The starting design was an 84-residue helical minibinder that lay against a largely helical surface of the Crocodylidpoxvirus sulfhydryl oxidase. All structures and binding outcomes described here were predicted computationally, and none was measured.

Target sequence: MDPRYWGRGFWALIFALIYKYRHDVEACKQRVRNVVELMPCFECREHALEAMTDNNVMSSKDVNYVFYFFVGLHNALERDGSPRVISLERVTPPLER

Starting design: DDEEELDKDILEGIINIILFQAKKELGDDDDDEEEIVELAKEAAKKAKNIEEAIEKADEIAEKFGLPTELVDKLAKKVIKKILQ

Here is the predicted structure of the unmutated complex.
């Protein structure tokens, strides 16, 4: 299955869940991990889970960290010059300082 | 207990995951993925709640030959993992 088609809904869901659960970082982390585990592409799923482990996403207590992790993961999976690359300077994190 | 509205991005994502998980389980490699994605996006705009979103996922599944029994089974799994 081509992630260019299913991926847009996938990322939209990830970010919507992070915003929905922004006041409960443990629920937030569990929900986005569950979405990652539901990826239809085996290689995509394994890569994302490995990145989450390498970046200690599940031990974080900062929902903004989780948000920026997924922005970075999304951007790392886009091709160079893709219009879907998210500008870190233009995004609003789920919790303000 | 949330009757107001679910986020349309959440509904769209749930519909997509259900349908693409169903395609994966059946080994369905038909070249219809783009149309499914567009229909899921439109369905999410119209659904008022998760129950309507699942009904619309069933309608899309029927159009693309995905058994609605499988879609309903996957819907229960996905909702439990994502909304509970």
């Amino acid at each position: 299955m081509d992630p260019r088609y299913w991926g847009r809904g996938f990322w939209a869901l990830i970010f919507a869940l992070i915003y929905k659960y922004r006041h409960d970082v443990e629920a937030c982390k569990q929900r986005v991990r569950n979405v990652v585990e539901l990826m239809p592409c085996f290689e995509c799923r394994e890569h994302a889970l490995e990145a989450m482990t390498d970046n200690n996403v599940m031990s974080s207590k900062d929902v903004n960290y989780v948000f920026y992790f997924f922005v970075g993961l999304h951007n790392a999976l886009e091709r160079d010059g893709s219009p879907r690359v998210i500008s870190l300077e233009r995004v609003t994190p789920p919790l303000e300082r | 207990d949330d009757e107001e509205e679910l986020d349309k991005d959440i509904l769209e994502g749930i519909i997509n995951i259900i349908l693409f998980q169903a395609k994966k389980e059946l080994g369905d490699d038909d070249d219809d993925e783009e149309e499914i994605v567009e229909l899921a996006k439109e369905a999410a705009k119209k659904a008022k709640n998760i129950e309507e979103a699942i009904e619309k996922a069933d309608e899309i599944a029927e159009k693309f030959g995905l058994p609605t029994e499988l879609v309903d089974k996957l819907a229960k799994k996905v909702i439990k993992k994502i909304l509970q």

The binder's helix 1 ran along the site: Ile10 met target Leu13, Ala16, Leu17 and Lys20, Ile17 met target Leu38, and Phe20 met target Met1 and Trp6. From helix 2, Glu33, Glu34 and Val37 gathered around target Tyr5, while Lys81 and Ile82 of helix 4 reached the target between Arg31 and Leu38. This design was the first reference, the best design so far, from which each step was made and against which it was judged.

## Step 1: F20Y/L83F

Binder Phe20 rested against target Met1 and Trp6, while Leu83 only grazed target Tyr21 and Arg31. Introduced into the reference, F20Y/L83F produced no net change in predicted binding and was set aside. Tyr20 kept both partners, and Phe83 made a backbone hydrogen bond to target Arg31. One aromatic ring apparently could stand in for another at position 20.

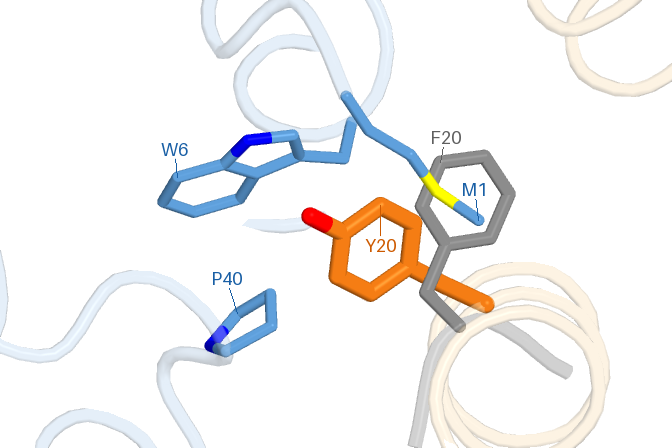
F20Y is shown with the old side chain in gray, the new one in orange, and target Met1, Trp6 and Pro40 in blue. Dashes in these pictures mark polar contacts in a single prediction; the text counts only contacts that most of the models share.

## Step 2: F20Q

This mutation put a polar amide in place of the ring touching target Met1 and Trp6. By the model's reckoning, the variant was a weaker binder than the reference. Gln20 still reached Trp6 but lost Met1, and binder Val37 left target Tyr5. Glutamine probably covered this nonpolar patch less well.

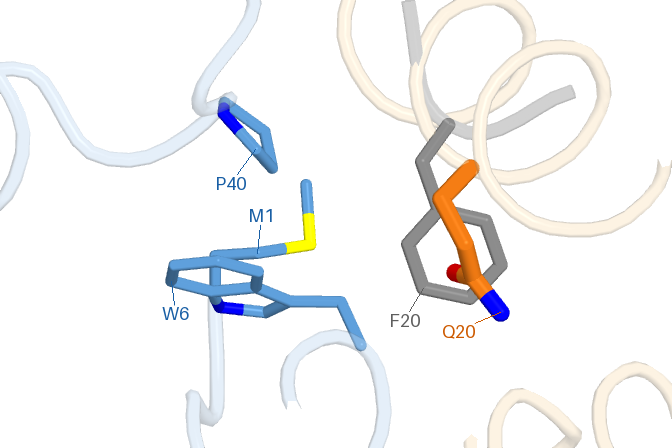
F20Q is shown beside target Met1, Trp6 and Pro40.

## Step 3: K24D

Binder Lys24 lay against target Pro40, near the like charge of target Arg45. If tested, K24D was expected to come out level with the reference, which stayed. Asp24 hardly reached Pro40, so any relief of repulsion may have been offset by lost contact, or neither mattered much.

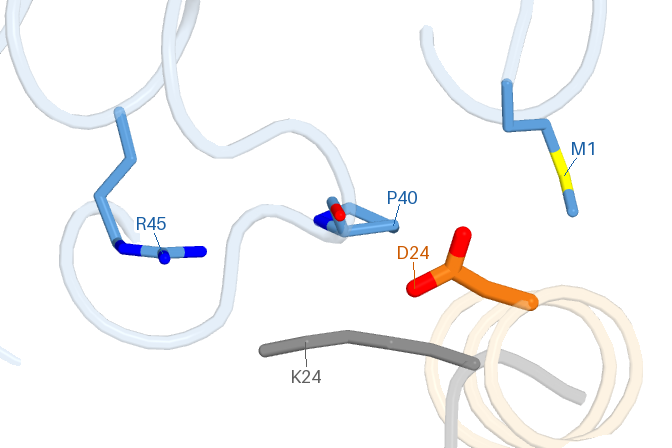
K24D is shown with target Met1, Pro40 and Arg45.

## Step 4: G13M

Binder Gly13 made only glancing contact with target Gly9 and Leu13. Compared with the reference, G13M produced equivalent computed binding and was not kept. Met13 met target Gly9 and Phe10, and the pose shifted. Binder Asp9 and Glu12 gained salt bridges to target Arg8, but Ile10 left target Ala16, Leu17 and Lys20. The gains and losses seemed to cancel.

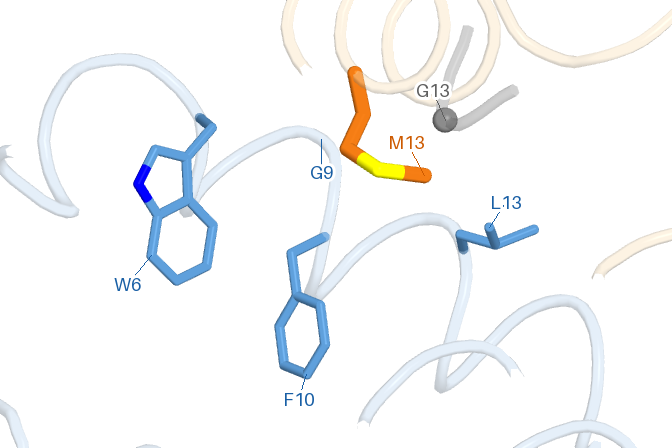
G13M is shown among target Trp6, Gly9, Phe10 and Leu13.

## Step 5: D9N

Binder Asp9 sat against target Ala12, and D9N removed its charge with little change in shape. The bottom line was improved predicted binding, and the variant became the reference. Asn9 itself touched the target only lightly, but binder Leu6 now met target Ala16 and Tyr19, and Asp7 formed a salt bridge with target Lys20. A neutral residue may have let this end of the helix settle against the nonpolar surface.

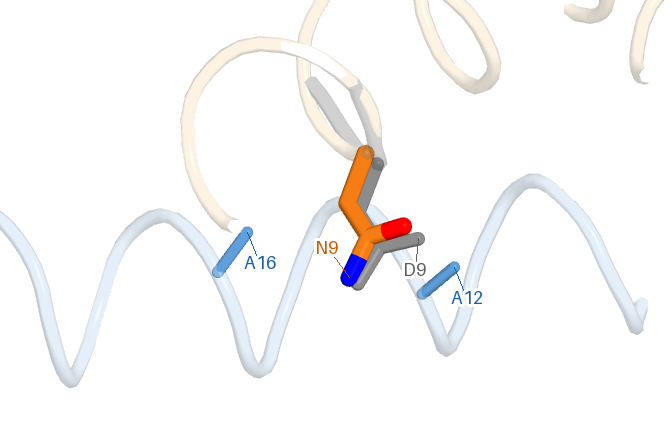
D9N is shown beside target Ala12 and Ala16.

## Step 6: F20K

Here a flexible, charged side chain replaced the binder's ring at target Met1 and Trp6. Introduced into the reference, F20K produced a loss in modelled binding. Lys20 merely brushed target Tyr5, Trp6 and Pro40, suggesting that it could not supply the broad nonpolar face of phenylalanine.

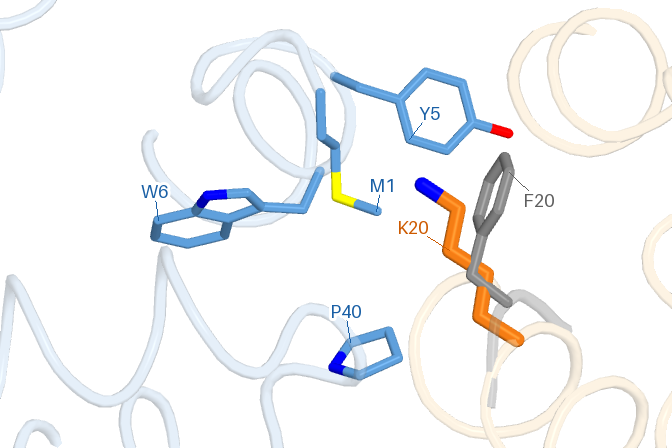
F20K is shown with target Met1, Tyr5, Trp6 and Pro40.

## Step 7: G13L/F20I

Binder Gly13 had scarcely touched target Gly9 and Leu13, while Phe20 covered target Met1 and Trp6. The model judged G13L/F20I a weaker binder than the reference. Leu13 met target Trp6, Gly9 and Phe10, and Ile20 kept only Met1. The pose shifted, undoing the contacts that binder Leu6 and Asp7 had gained in step 5. Added bulk, the missing ring or both could have been responsible.

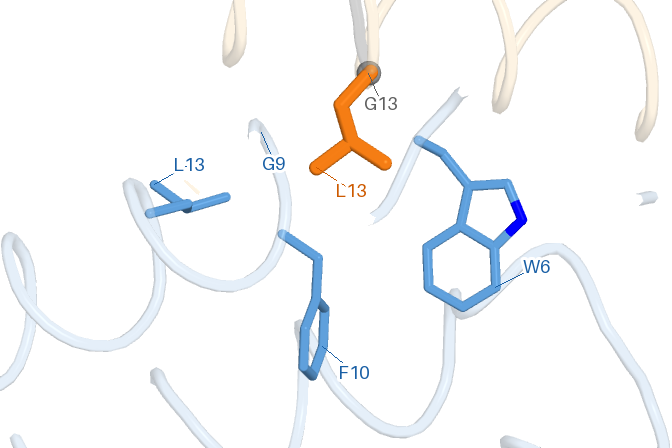
G13L is shown with target Trp6, Gly9, Phe10 and Leu13, with the old binder laid onto the new pose.

## Step 8: Q21F

Binder Gln21 made a hydrogen bond to the backbone of target Leu38. In a test, Q21F was expected to fall behind the reference. Phe21 leaned on Leu38 but could not form that bond, and nonpolar contact was apparently a poor substitute.

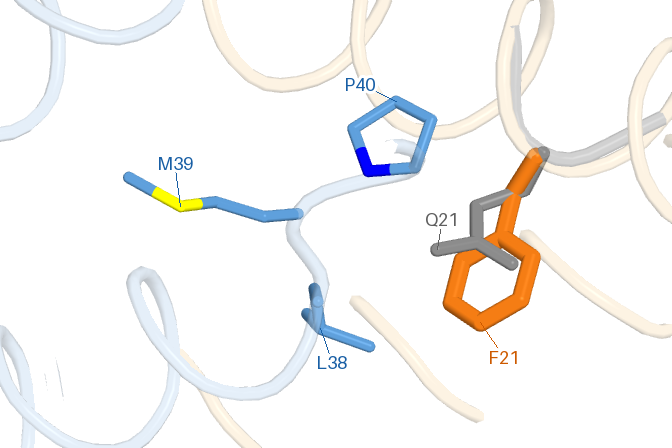
Q21F is shown beside target Leu38, Met39 and Pro40.

## Step 9: K24A

In the current reference, binder Lys24 touched target Pro40 and hydrogen-bonded to its backbone, still near target Arg45. K24A gave equivalent predicted binding and was not adopted. Ala24 was almost out of reach of the target, so the lysine's interactions probably added up to little.

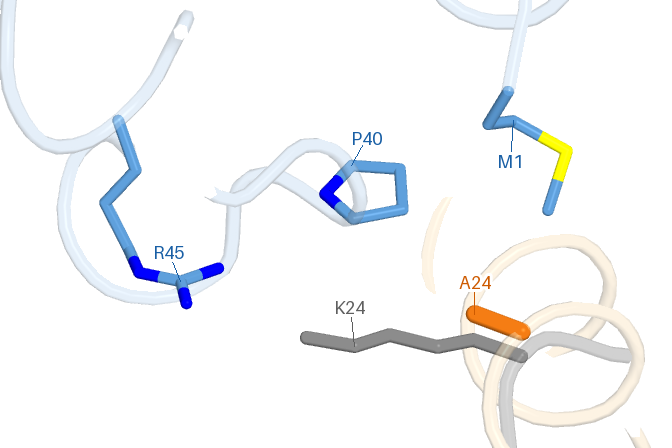
K24A is shown with target Met1, Pro40 and Arg45.

## Step 10: K24V/I82V

Valines replaced binder Lys24, at target Pro40, and Ile82, which contacted target Leu13, Leu17, Val35 and Leu38. The computed verdict was improved binding, and both mutations were carried forward. Val24 lay against target Met1 and Pro40. Val82 kept its backbone hydrogen bond to target Arg31 but only Leu13 among its nonpolar partners. The contacts did not readily explain the gain, and neither mutation was tried alone.

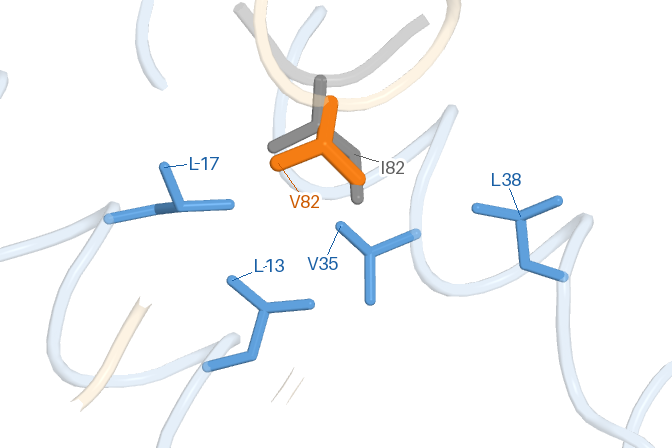
I82V is shown among target Leu13, Leu17, Val35 and Leu38.

## Step 11: Q84D

The binder's terminal Gln84 now only skimmed target Arg31. Placed in the reference, Q84D produced no net change in predicted binding and was dropped. Asp84 made a backbone hydrogen bond to Arg31, perhaps worth little at a flexible chain end.

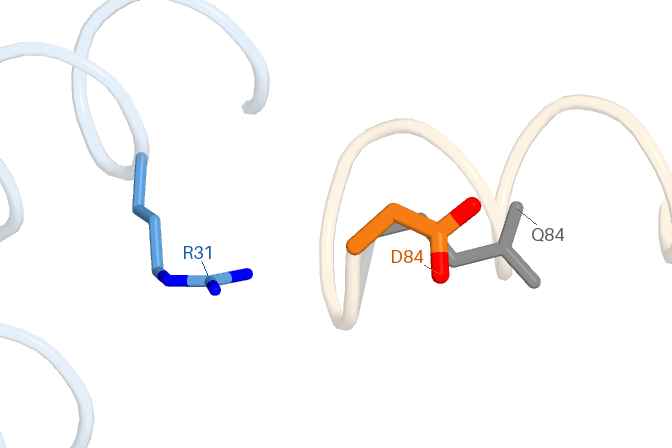
Q84D is shown beside target Arg31.

## Step 12: L6I/F20L

Binder Leu6 touched target Ala16, Tyr19 and Lys20, and Phe20 now spanned target Met1, Tyr5, Trp6 and Pro40. By the model's reckoning, L6I/F20L bound more weakly than the reference. Ile6 made no lasting contact, Leu20 kept only Met1 and Trp6, and binder Asp7 lost its salt bridge to target Lys20. Both mutations preserved hydrophobicity, so shape probably mattered at one or both sites.

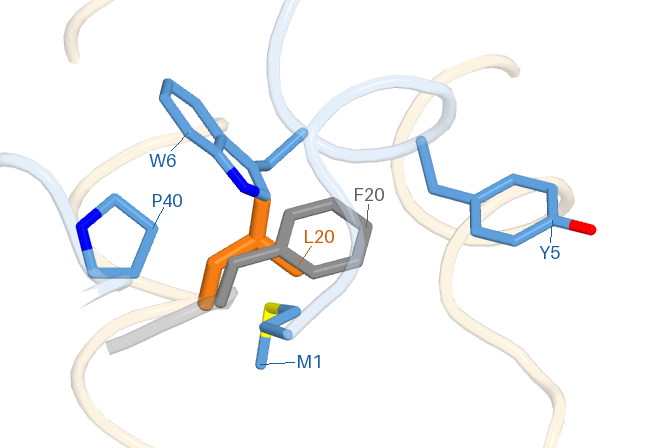
F20L is shown with target Met1, Tyr5, Trp6 and Pro40.

## Step 13: V37A

Binder Val37 rested on target Tyr5. If tested, V37A was expected to come out ahead of the reference, and so it replaced it. Ala37 still touched Tyr5, while binder Glu12 reached target Gly9, and Asn16 met target Trp6 and hydrogen-bonded to its backbone. The smaller side chain may have allowed helix 1 a closer approach.

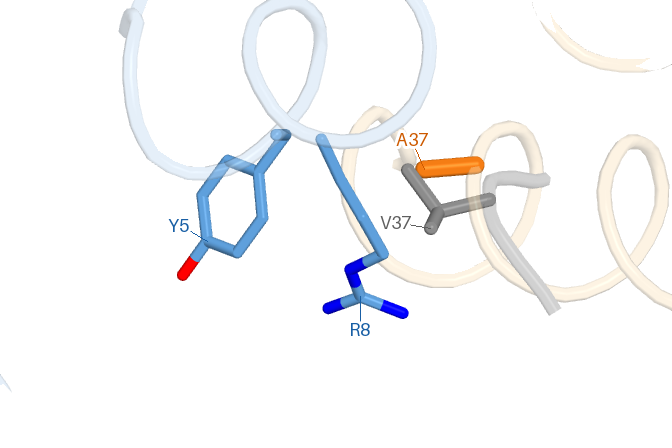
V37A is shown beside target Tyr5 and Arg8.

## Step 14: V24A

Binder Val24 contacted target Pro40. Compared with the reference, V24A produced equivalent modelled binding, and valine stayed. Ala24 largely gave up that contact, again suggesting a tolerant position and hinting, without proof, that I82V mattered more in step 10.

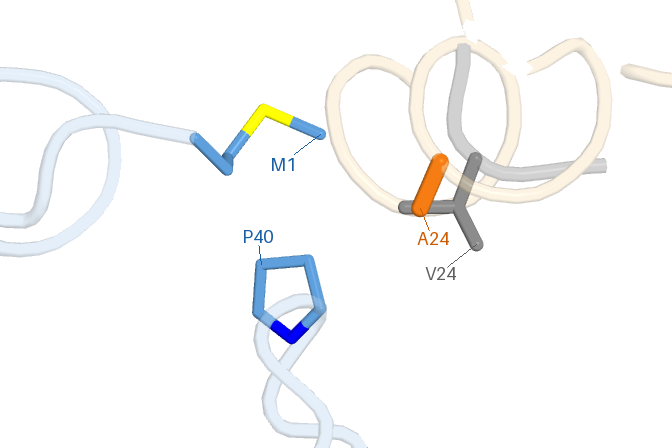
V24A is shown with target Met1 and Pro40.

## Step 15: E34L/V82L

Binder Glu34 lay against target Tyr5, and Val82 against target Leu13 and Leu17. The bottom line on E34L/V82L was far poorer predicted binding. Leu34 kept Tyr5, but Leu82 exchanged both nonpolar partners for target Leu38. Binder Asn16 and Glu33 also lost their hydrogen bonds to the target backbone at Trp6 and Asp2. Either leucine may have disturbed how the binder was seated.

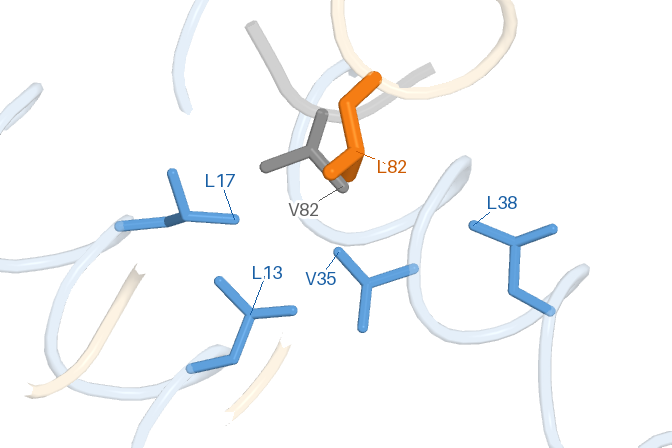
V82L is shown among target Leu13, Leu17, Val35 and Leu38.

## Step 16: I79V

Binder Ile79 had no consistent contact with the target. Introduced into the reference, I79V left computed binding essentially unchanged and was not retained. Val79 also stayed off the interface, which probably explained the result despite small contact changes elsewhere.

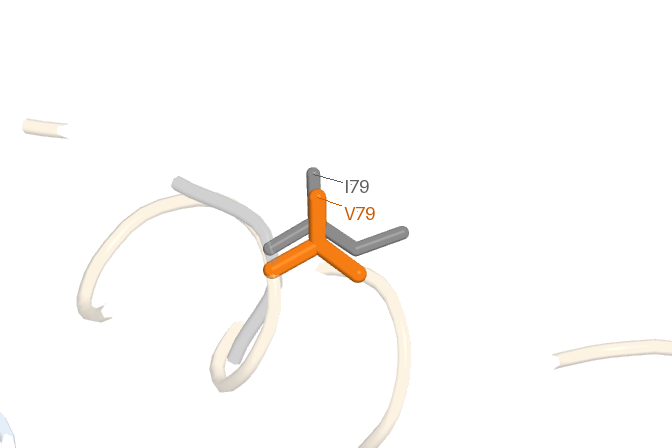
I79V is shown with no target residue close enough to draw.

## Step 17: E38I

Binder Glu38 formed a salt bridge with target Arg8. The model rated E38I as good a binder as the reference, which stood. Ile38 made no lasting target contact, so the bridge seemed dispensable, as ion pairs exposed to water often are.

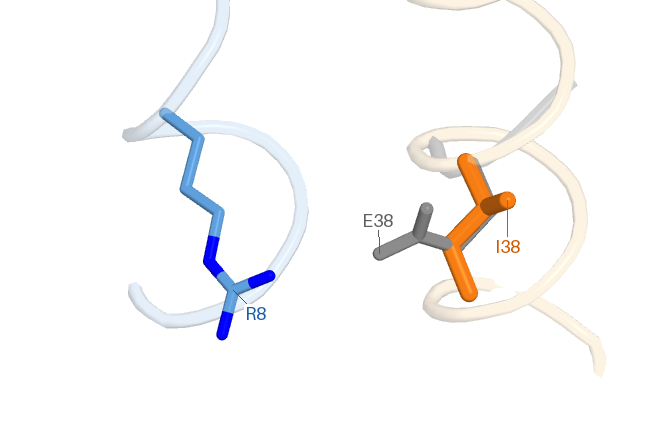
E38I is shown beside target Arg8.

## The final design and what the target wanted

The best design came from step 13 and carried D9N/K24V/V37A/I82V. It was predicted to bind far better than the start, with a confidently modelled interface.

Final design: DDEEELDKNILEGIINIILFQAKVELGDDDDDEEEIAELAKEAAKKAKNIEEAIEKADEIAEKFGLPTELVDKLAKKVIKKVLQ

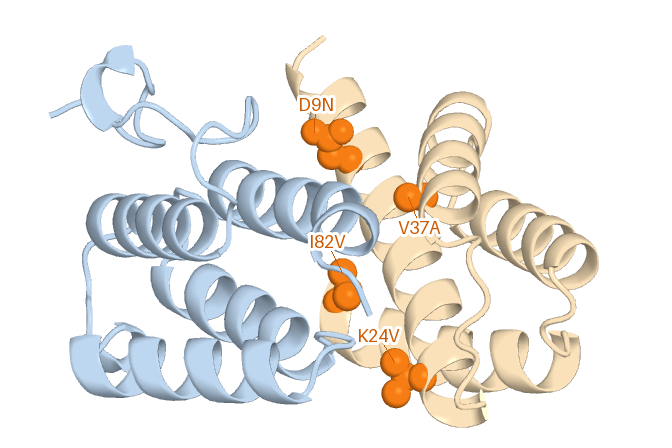
The whole final complex is shown with the target in pale blue, the binder in pale orange and the side chains that differ from the start as orange spheres.

The predictions favored an aromatic ring at binder position 20, over target Met1, Tyr5, Trp6 and Pro40, and every variant lacking one fared worse. They also favored Gln21, with its hydrogen bond to the target backbone, over phenylalanine, and neutral Asn9 over aspartate. Nonpolar Leu6, Ile10 and Ile17 carried much of the remaining helix 1 interface, supported by polar contacts from Asp7 and Asn16, although none of these was varied alone.

Small nonpolar residues were favored on the other helices: alanine at 37 against target Tyr5 and, less certainly, valine at 82 against target Leu13 and Leu17. Binder positions 24, 38, 79, 83 and 84 tolerated the substitutions tried. Bulk at 13 came with a shifted pose and no predicted gain, and the combination E34L/V82L was the clearest change to avoid.